Biochemist: The target is the DUF4440 domain-containing protein from Bacteroidota, and the binder is a minibinder.
Target sequence: MKKLLIALLLILTTSFAQNEASSQELELESLNAYLLTEYALNKNTKPLNDIATEDFVLINAPGMLENKKQAIDGVVNLDISDVTITVDKVITTEHIGIVIGVLDMKGTIMKRPVPGKIRFSSTFIKVDGKWRLKARTMTPMRMN
Starting binder sequence: MSDEELFEEARRLGVKPQYFPDGGEVTPHSQIISFLQVKVAERLLREGGNKDHIRWFARMLLRRVEKLGNKELQRRARKILRKLA

Co-folded model of the target and the binder:
Amino acid sequence: MKKLLIALLLILTTSFAQNEASSQELELESLNAYLLTEYALNKNTKPLNDIATEDFVLINAPGMLENKKQAIDGVVNLDISDVTITVDKVITTEHIGIVIGVLDMKGTIMKRPVPGKIRFSSTFIKVDGKWRLKARTMTPMRMN
Amino acid sequence: MSDEELFEEARRLGVKPQYFPDGGEVTPHSQIISFLQVKVAERLLREGGNKDHIRWFARMLLRRVEKLGNKELQRRARKILRKLA
Repeated sequence: MKKLLIALLLILTTSFAQNEASSQELELESLNAYLLTEYALNKNTKPLNDIATEDFVLINAPGMLENKKQAIDGVVNLDISDVTITVDKVITTEHIGIVIGVLDMKGTIMKRPVPGKIRFSSTFIKVDGKWRLKARTMTPMRMN
Repeated sequence: MSDEELFEEARRLGVKPQYFPDGGEVTPHSQIISFLQVKVAERLLREGGNKDHIRWFARMLLRRVEKLGNKELQRRARKILRKLA
């Protein structure tokens, strides 16, 4: 009887742990999409301001390093009419989440056409039970 | 079917979550993805997650599940939005 009860408890705890990991992956995906979409389509910097850490850094598509203020101020350079975000991979630990995928935007940046699809890597850290955006890298993808 | 089984099935099929503000085009796998995403949104609401994020997510999901014709998922997404109103 004790062995069966212990086995049932182990099954329950394992199932809970796996569900929470999958739920955290989809949570991070939706949070990343929320940040990118509001910024690009609605020029809404409030999500980035609220969710990014104060020492947040961005490596943008040209390869320039931007701090949080520069990333927020950069919204004025966008004229984007459509956004698609495809998530390729999520890597999670208890306190670190990395969302990797493809950002496909239609429109212009600094009045120039968006140069194709962008591979992004968004790194989140868990602070006081909440995911905060710590770093992001934007890498233009080659068509060939 | 449990959430674990659904996540395993989605991975087996190679389904990649996509995020379109207007809900996007529906594919053969849209039902599985939408079901999993609605459950995550419901969980975030129960746990007191960021309300603006959850509202955005539920609105995007509602647009997709309306295209799918899935009345149960529509009802669930609308319920999330009502609770955030």
All the structures and effects we discuss come from computer prediction, not measurement, and real binding may differ. Start with Tyr19Glu, in the binder's first strand. Which direction does binding move with this edit?

Structural biologist: Nowhere; predicted binding stays about flat, so the starting design remains the running best. Binder Tyr19 hydrogen-bonds to target Glu29, packs against Glu29, Ser30, Ala33 and Val87, and pairs backbone to backbone with Ile85. Glu19 keeps none of that and rests on Thr84 instead. Neighboring Phe20 takes over the backbone pairing with Ile85, but Lys16 loses its salt bridge with Asp88. With so much contact lost, a drop in predicted binding would be no surprise, so the contacts don't explain the tie.

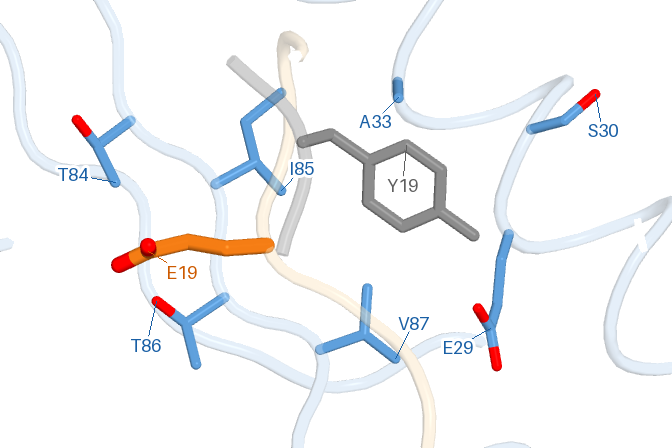
Close-up of Tyr19Glu, with the old side chain gray, the new one orange, and target residues including Glu29, Ala33, Thr84, Ile85 and Val87 blue. Each close-up shows one of several predicted models, with close polar atoms joined by dashes; the text goes by what most predictions agree on, which may be fewer bonds.

Biochemist: Next, Pro17Ile, in the same binder strand. With this edit, is binding to the target tightened or loosened?

Structural biologist: Tightened, by the look of the prediction, and plainly so. The Ile17 design becomes the running best. Pro17 packs on target Glu29 and shares a backbone hydrogen bond with Val87. Ile17 keeps the backbone bond but gives up the packing, so the gain doesn't come from added side-chain contact. A likely reason is that proline generally sits poorly in a strand, while isoleucine is at home there.

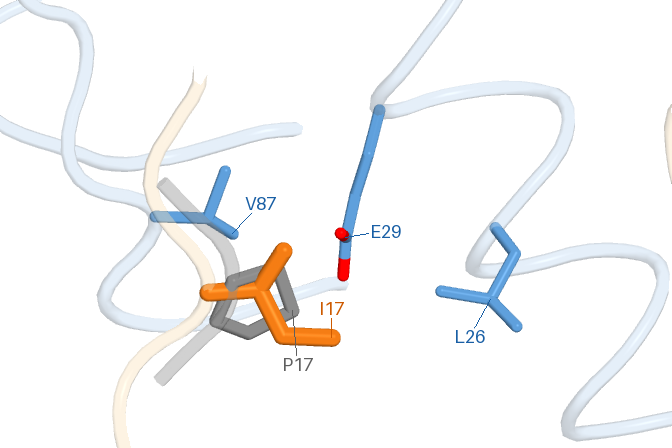
Close-up of Pro17Ile, with target residues Leu26, Glu29 and Val87.

Biochemist: Now a pair: Asn50Ile + Trp56Tyr. Residue 50 is in a loop and residue 56 in the binder's third helix. Estimate whether the double edit improves, impairs or maintains binding.

Structural biologist: It likely impairs it, and by a large margin, so the running best stays. On paper the contacts look sound. Tyr56 still packs on target Ala33, Tyr34 and Thr37, as Trp56 does, and adds a hydrogen bond to Thr37. Ile50 packs on Ile51, which Asn50 only grazes. The contacts therefore don't explain the predicted drop, and with both edits made together, neither can be blamed.

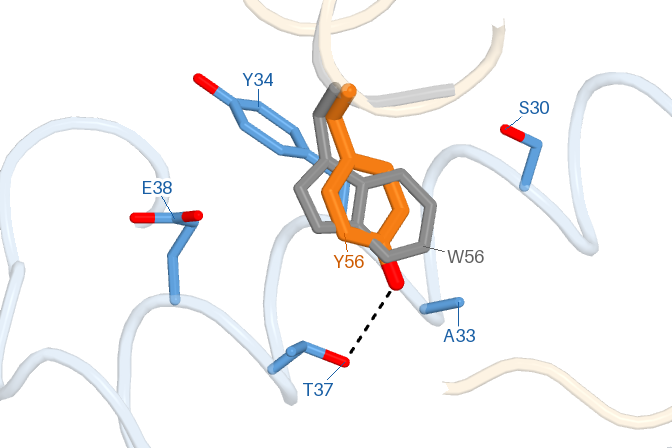
Close-up of Trp56Tyr, with target residues Ser30, Ala33, Tyr34, Thr37 and Glu38.

Biochemist: True or false: the Ala10Leu variant, changed in the binder's first helix, would outperform the running best in binding the target?

Structural biologist: False; it is predicted to underperform badly, and the running best is unchanged. Ala10 has no steady contact with the target, so no direct interaction is being swapped. With Leu10, the model can no longer place the binder on the target with confidence. Perhaps the larger side chain doesn't fit where alanine does, but that is an inference from size alone.

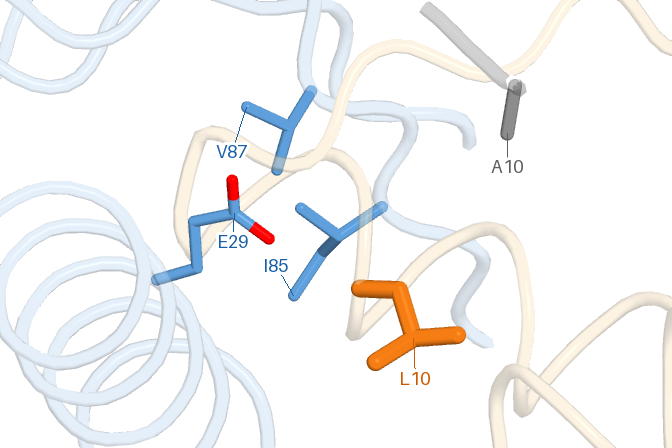
Close-up of Ala10Leu, laid onto the earlier design's pose, with target residues Glu29, Ile85 and Val87.

Biochemist: Take Lys16Ile + Asp52Ile. Is this variant going to bind the target worse?

Structural biologist: Yes, much worse, according to the prediction, so it isn't carried forward. Lys16, in the loop before the first strand, packs on target Thr86 and forms a salt bridge with Asp88. Asp52, in the third helix, merely brushes Tyr34. With both changed to isoleucine, no reliable placement on the target emerges. Isoleucine has no charge to offer Asp88, which may be part of the problem, but the two edits can't be separated here.

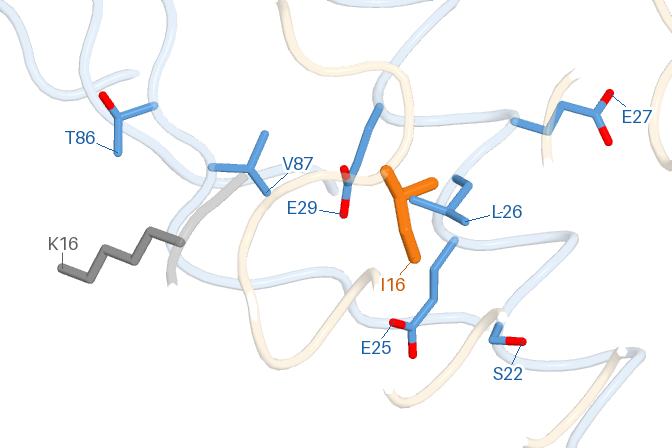
Close-up of Lys16Ile, laid onto the earlier design's pose, with target residues including Glu29, Thr86 and Val87.

Biochemist: Asp52Glu keeps the negative charge at that helix position and lengthens the side chain. Does it strengthen the binding of the binder to the target?

Structural biologist: No, binding is predicted to weaken, a plain loss but not a collapse. The running best keeps Asp52. Both side chains make the same light contact with target Tyr34, so the contacts don't explain the result. What it does suggest is that matching the charge isn't enough here.

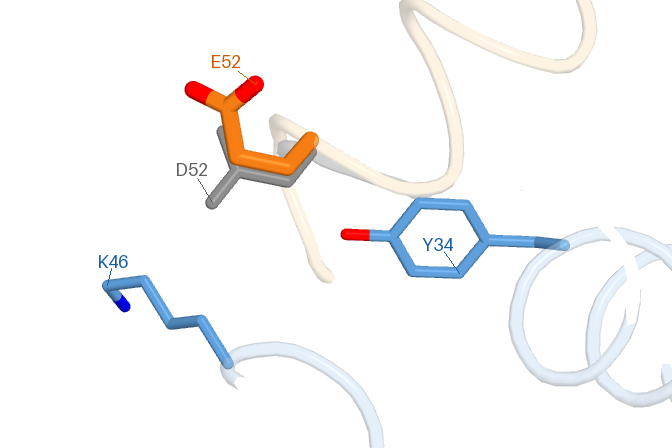
Close-up of Asp52Glu, with target residues Tyr34 and Lys46.

Biochemist: Which direction does binding move with Glu4Phe + Gln37Phe, one edit in the first helix and one in the second?

Structural biologist: Sharply downward in the prediction, and the running best stands. Glu4 packs on target Gln18 and Asn19 and hydrogen-bonds to Ser22, while Gln37 lightly touches Leu26. With two phenylalanines in their place, the model finds no dependable way to dock the binder. Without a trusted pose there are no new contacts to compare, and the pair doesn't reveal which edit does the damage.

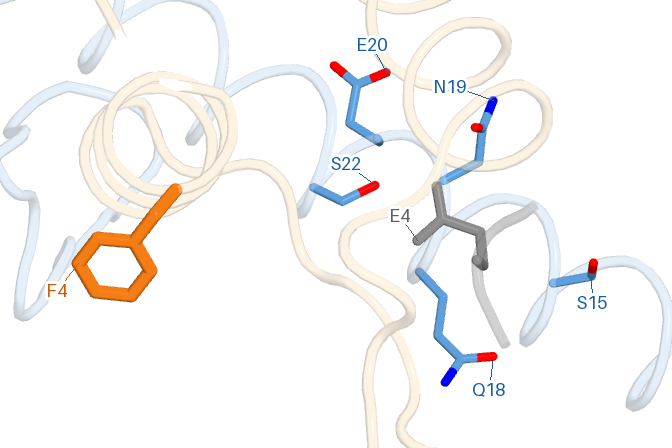
Close-up of Glu4Phe, laid onto the earlier design's pose, with target residues including Gln18, Asn19 and Ser22.

Biochemist: Consider Phe20Lys + Asn50Asp, both in binder loops. Is binding to the target tightened or loosened?

Structural biologist: Tightened, by the look of the prediction, and plainly. This design, which also carries Ile17, is the new running best. Phe20 packs on target Thr84; Lys20 hydrogen-bonds to Thr84 and adds a salt bridge with Asp82. Asp50 makes only a faint contact with Tyr34, where Asn50 grazes Ile51. Nearby, Gln18 shifts from Thr86 to Thr84, and Gln37 now packs on Leu26. The new charge pairing at Lys20 is a reasonable explanation, though Asp50 could contribute too.

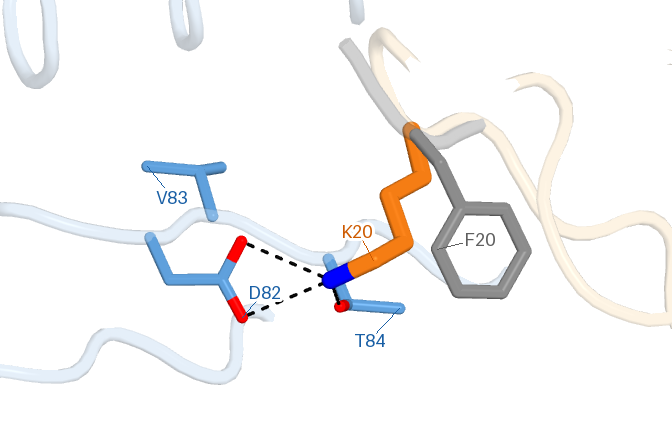
Close-up of Phe20Lys, with target residues Asp82, Val83 and Thr84.

Biochemist: On that background, estimate whether Ile17His + Leu44Tyr improves, impairs or maintains binding.

Structural biologist: It likely maintains it, so the running best stays as it is. His17 keeps the backbone bond with target Val87 and also packs on and hydrogen-bonds to Glu29. Tyr44, in the second helix, packs on Glu27 just as Leu44 does. Meanwhile, binder Arg11 loses its salt bridges with Glu25 and Glu29. Those losses may offset what His17 gains, but that is only an inference.

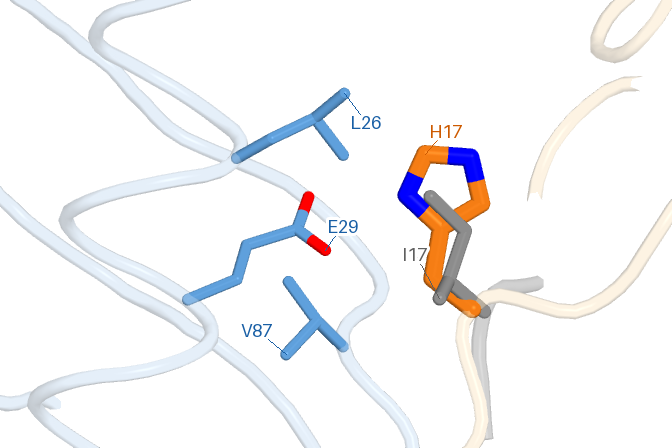
Close-up of Ile17His, with target residues Leu26, Glu29 and Val87.

Biochemist: True or false: the His53Leu + Trp56Ile variant, with both edits in the third helix, would outperform the running best?

Structural biologist: False; it is predicted to fall far short, and the running best is kept. His53 hydrogen-bonds to target Ser30 and to the backbone of Leu31, and packs on Ser30, Leu31 and Tyr34. Trp56 packs on Ala33, Tyr34 and Thr37. The variant has no pose the model trusts. Leucine can't make histidine's side-chain hydrogen bonds and isoleucine has no aromatic ring, so either loss could matter.

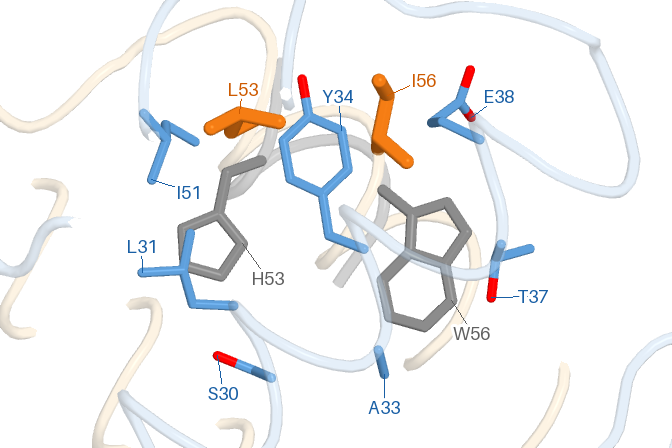
Close-up of His53Leu and Trp56Ile, laid onto the earlier design's pose, with target residues including Ser30, Leu31, Ala33, Tyr34 and Thr37.

Biochemist: Is the Gln37Asn + Arg43Gln variant, edited twice in the second helix, going to bind the target worse?

Structural biologist: Yes, plainly worse by prediction, and the running best doesn't change. Arg43 hydrogen-bonds to target Ser23 and forms a salt bridge with Glu27. Gln43 keeps the first contact but, being uncharged, can't keep the second. Asn37 is shorter than Gln37 and only skims Leu26. The missing salt bridge is a plausible cause, but the pair leaves the shares unsettled.

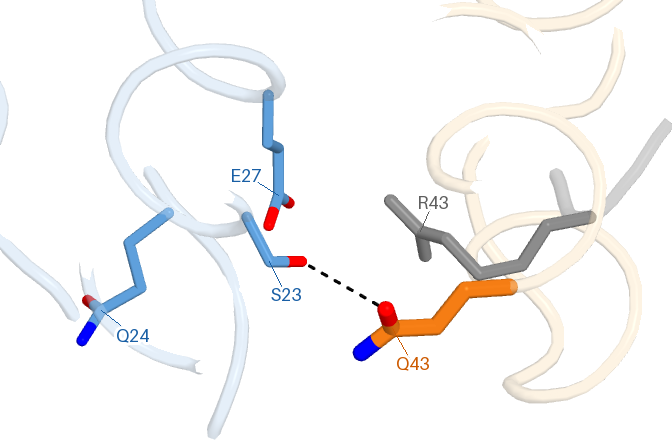
Close-up of Arg43Gln, with target residues Ser23, Gln24 and Glu27.

Biochemist: Does Glu4His + Trp56Phe strengthen the binding of the binder to the target?

Structural biologist: No, predicted binding stays about the same, and the running best holds. Phe56 packs on the same three target residues as Trp56: Ala33, Tyr34 and Thr37. His4 packs on Gln18 and Asn19, and its backbone hydrogen-bonds to Asn19. Elsewhere, Arg11 loses its salt bridge with Glu29. An aromatic ring at 56 may be what preserves that patch, although a tie for two edits together could hide opposing effects.

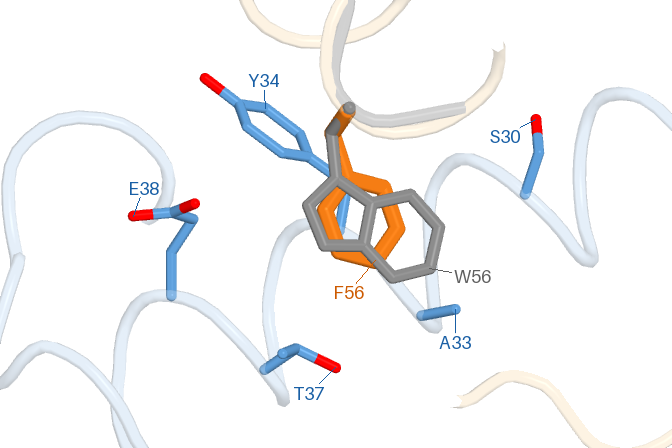
Close-up of Trp56Phe, with target residues Ser30, Ala33, Tyr34, Thr37 and Glu38.

Biochemist: Which direction does binding move with Lys20Tyr + Arg43His?

Structural biologist: Steeply downward, the model predicts, so both original residues stay in the running best. Tyr20 packs on target Thr84 but gives up Lys20's hydrogen bond there and its salt bridge with Asp82. His43 scarcely reaches Ser23 and loses Arg43's salt bridge with Glu27. Losing two charge pairings at once is the likely reason, with no way to say which counts more.

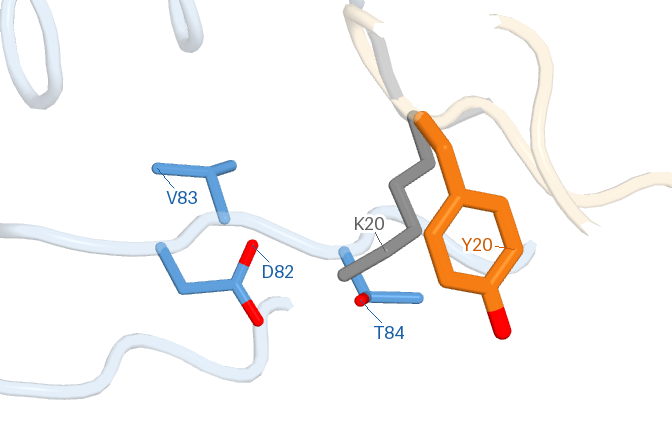
Close-up of Lys20Tyr, with target residues Asp82, Val83 and Thr84.

Biochemist: With Glu4Tyr, made alone, is binding tightened or loosened?

Structural biologist: Seemingly neither; the prediction is about level, and the running best is retained. Glu4 packs on target Asn19. Tyr4 packs on both Gln18 and Asn19, and its backbone hydrogen-bonds to Asn19. These extra contacts bring no visible gain, which suggests that they count for little at this edge of the interface.

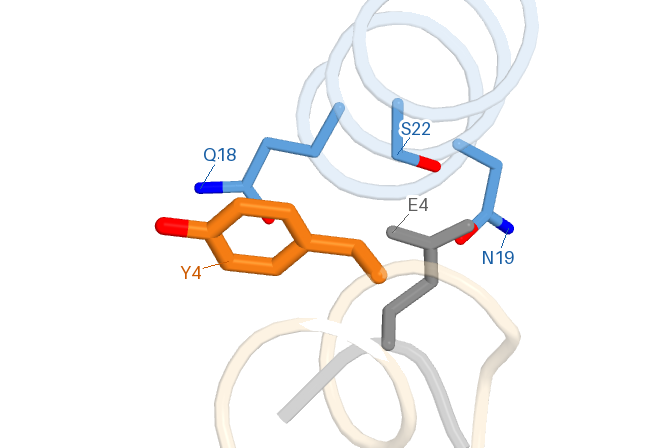
Close-up of Glu4Tyr, with target residues Gln18, Asn19 and Ser22.

Biochemist: Estimate whether Lys16Glu + Lys20Trp improves, impairs or maintains binding.

Structural biologist: It likely impairs it, plainly though not drastically, and the running best keeps both lysines. Lys16 pairs with target Asp88 and packs on Thr86 and Asp88; Glu16 just brushes Thr86. Trp20 packs on Thr84 but loses the salt bridge with Asp82. Replacing positive charge near two target aspartates probably hurts, and glutamate even adds a negative one.

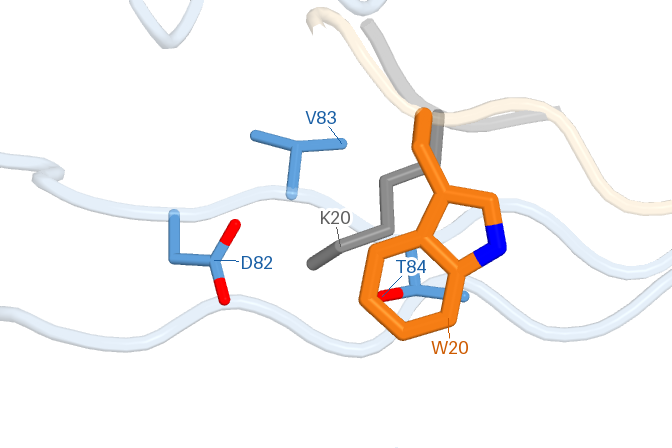
Close-up of Lys20Trp, with target residues Asp82, Val83 and Thr84.

Biochemist: True or false: the Gln18Arg variant, edited in the first strand, would outperform the running best?

Structural biologist: False; the two would about tie, by prediction, so Gln18 stays in the running best. Gln18 packs on target Thr84, whereas Arg18 packs on Thr86. One modest contact replaces another, and arginine's charge finds no partner on the target, which fits a flat result.

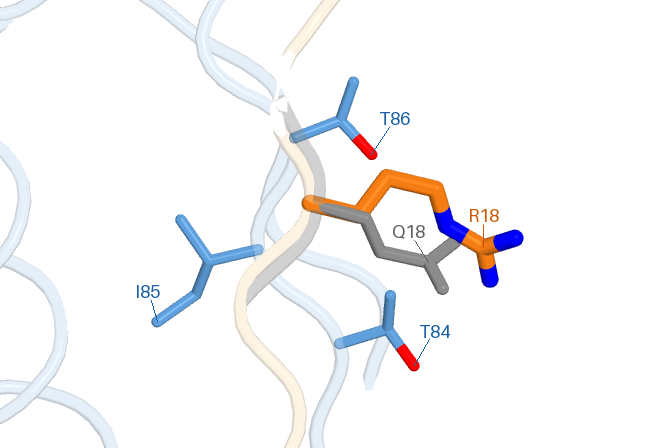
Close-up of Gln18Arg, with target residues Thr84, Ile85 and Thr86.

Biochemist: Is the Lys16Asn + Gln37Val variant going to bind the target worse?

Structural biologist: Yes, far worse in the prediction, and the running best remains. Asn16 still packs on target Thr86 but loses both the packing and the salt bridge with Asp88. Val37 packs on Leu26, as Gln37 does. The lost charge at 16 is the clearest change in contacts, but Val37 may also play a part.

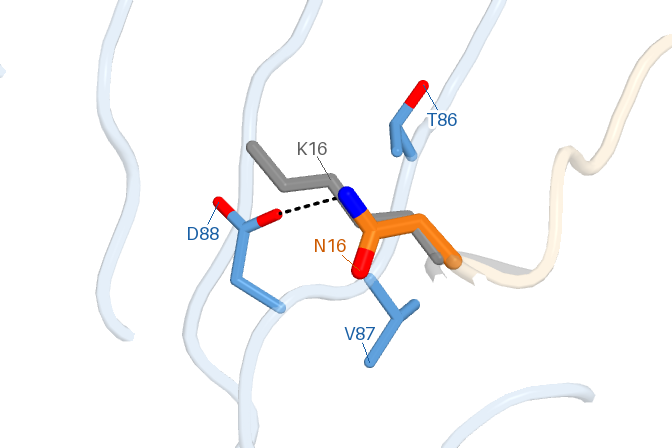
Close-up of Lys16Asn, with target residues Thr86, Val87 and Asp88.

Biochemist: Turn to Trp56Leu by itself. Does it strengthen the binding of the binder to the target?

Structural biologist: No, binding is predicted to weaken severely, and the running best is untouched. Trp56 packs on target Ala33, Tyr34 and Thr37; with Leu56, the model has no confident placement for the binder. Here the edit stands alone, so the predicted loss belongs to it. Leucine is greasy but smaller and not aromatic, and that is probably what this patch misses.

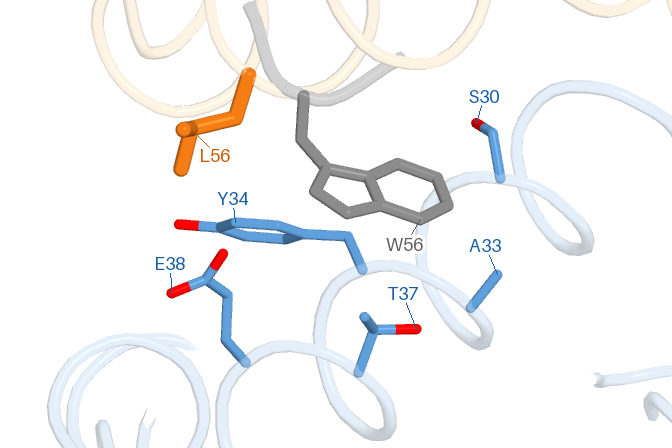
Close-up of Trp56Leu, laid onto the earlier design's pose, with target residues Ser30, Ala33, Tyr34, Thr37 and Glu38.

Biochemist: Which design is the overall best, then?

Structural biologist: The one carrying Pro17Ile, Phe20Lys and Asn50Asp, predicted to bind far better than the start.
Final binder sequence: MSDEELFEEARRLGVKIQYKPDGGEVTPHSQIISFLQVKVAERLLREGGDKDHIRWFARMLLRRVEKLGNKELQRRARKILRKLA

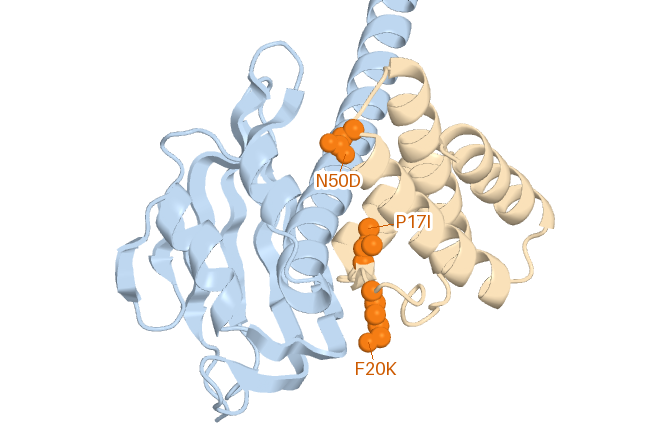
The whole final complex, with the target pale blue, the binder pale orange, and the side chains that differ from the start shown as orange spheres.

Biochemist: What does this target want from a binder?

Structural biologist: The predictions favor an aromatic side chain at binder position 56, against target Ala33, Tyr34 and Thr37. Tryptophan is the safest choice: phenylalanine ties alongside another edit, tyrosine fails alongside Ile50, and leucine fails alone. His53 beside it makes hydrogen bonds worth keeping, though it was only tested together with Trp56.

Along the target strand, they favor lysine at 16 and 20, facing Asp88 and Asp82. Every replacement of either lysine lowers predicted binding, always with a second edit present. Arg43, facing Glu27, follows the same pattern. At 17, a residue that suits a strand better than proline is favored, with the backbone bond to Val87 kept.

Positions 4 and 18 look tolerant, although Phe4 appears in a failed pair. Tyr19 makes many contacts, yet Glu19 ties in the starting design, so its importance is unsettled. Avoid added bulk at Ala10, and keep Asp52, since even glutamate carries a predicted cost there. Above all, don't judge by contacts alone: several edits that keep or add them are still predicted to bind no better, or worse.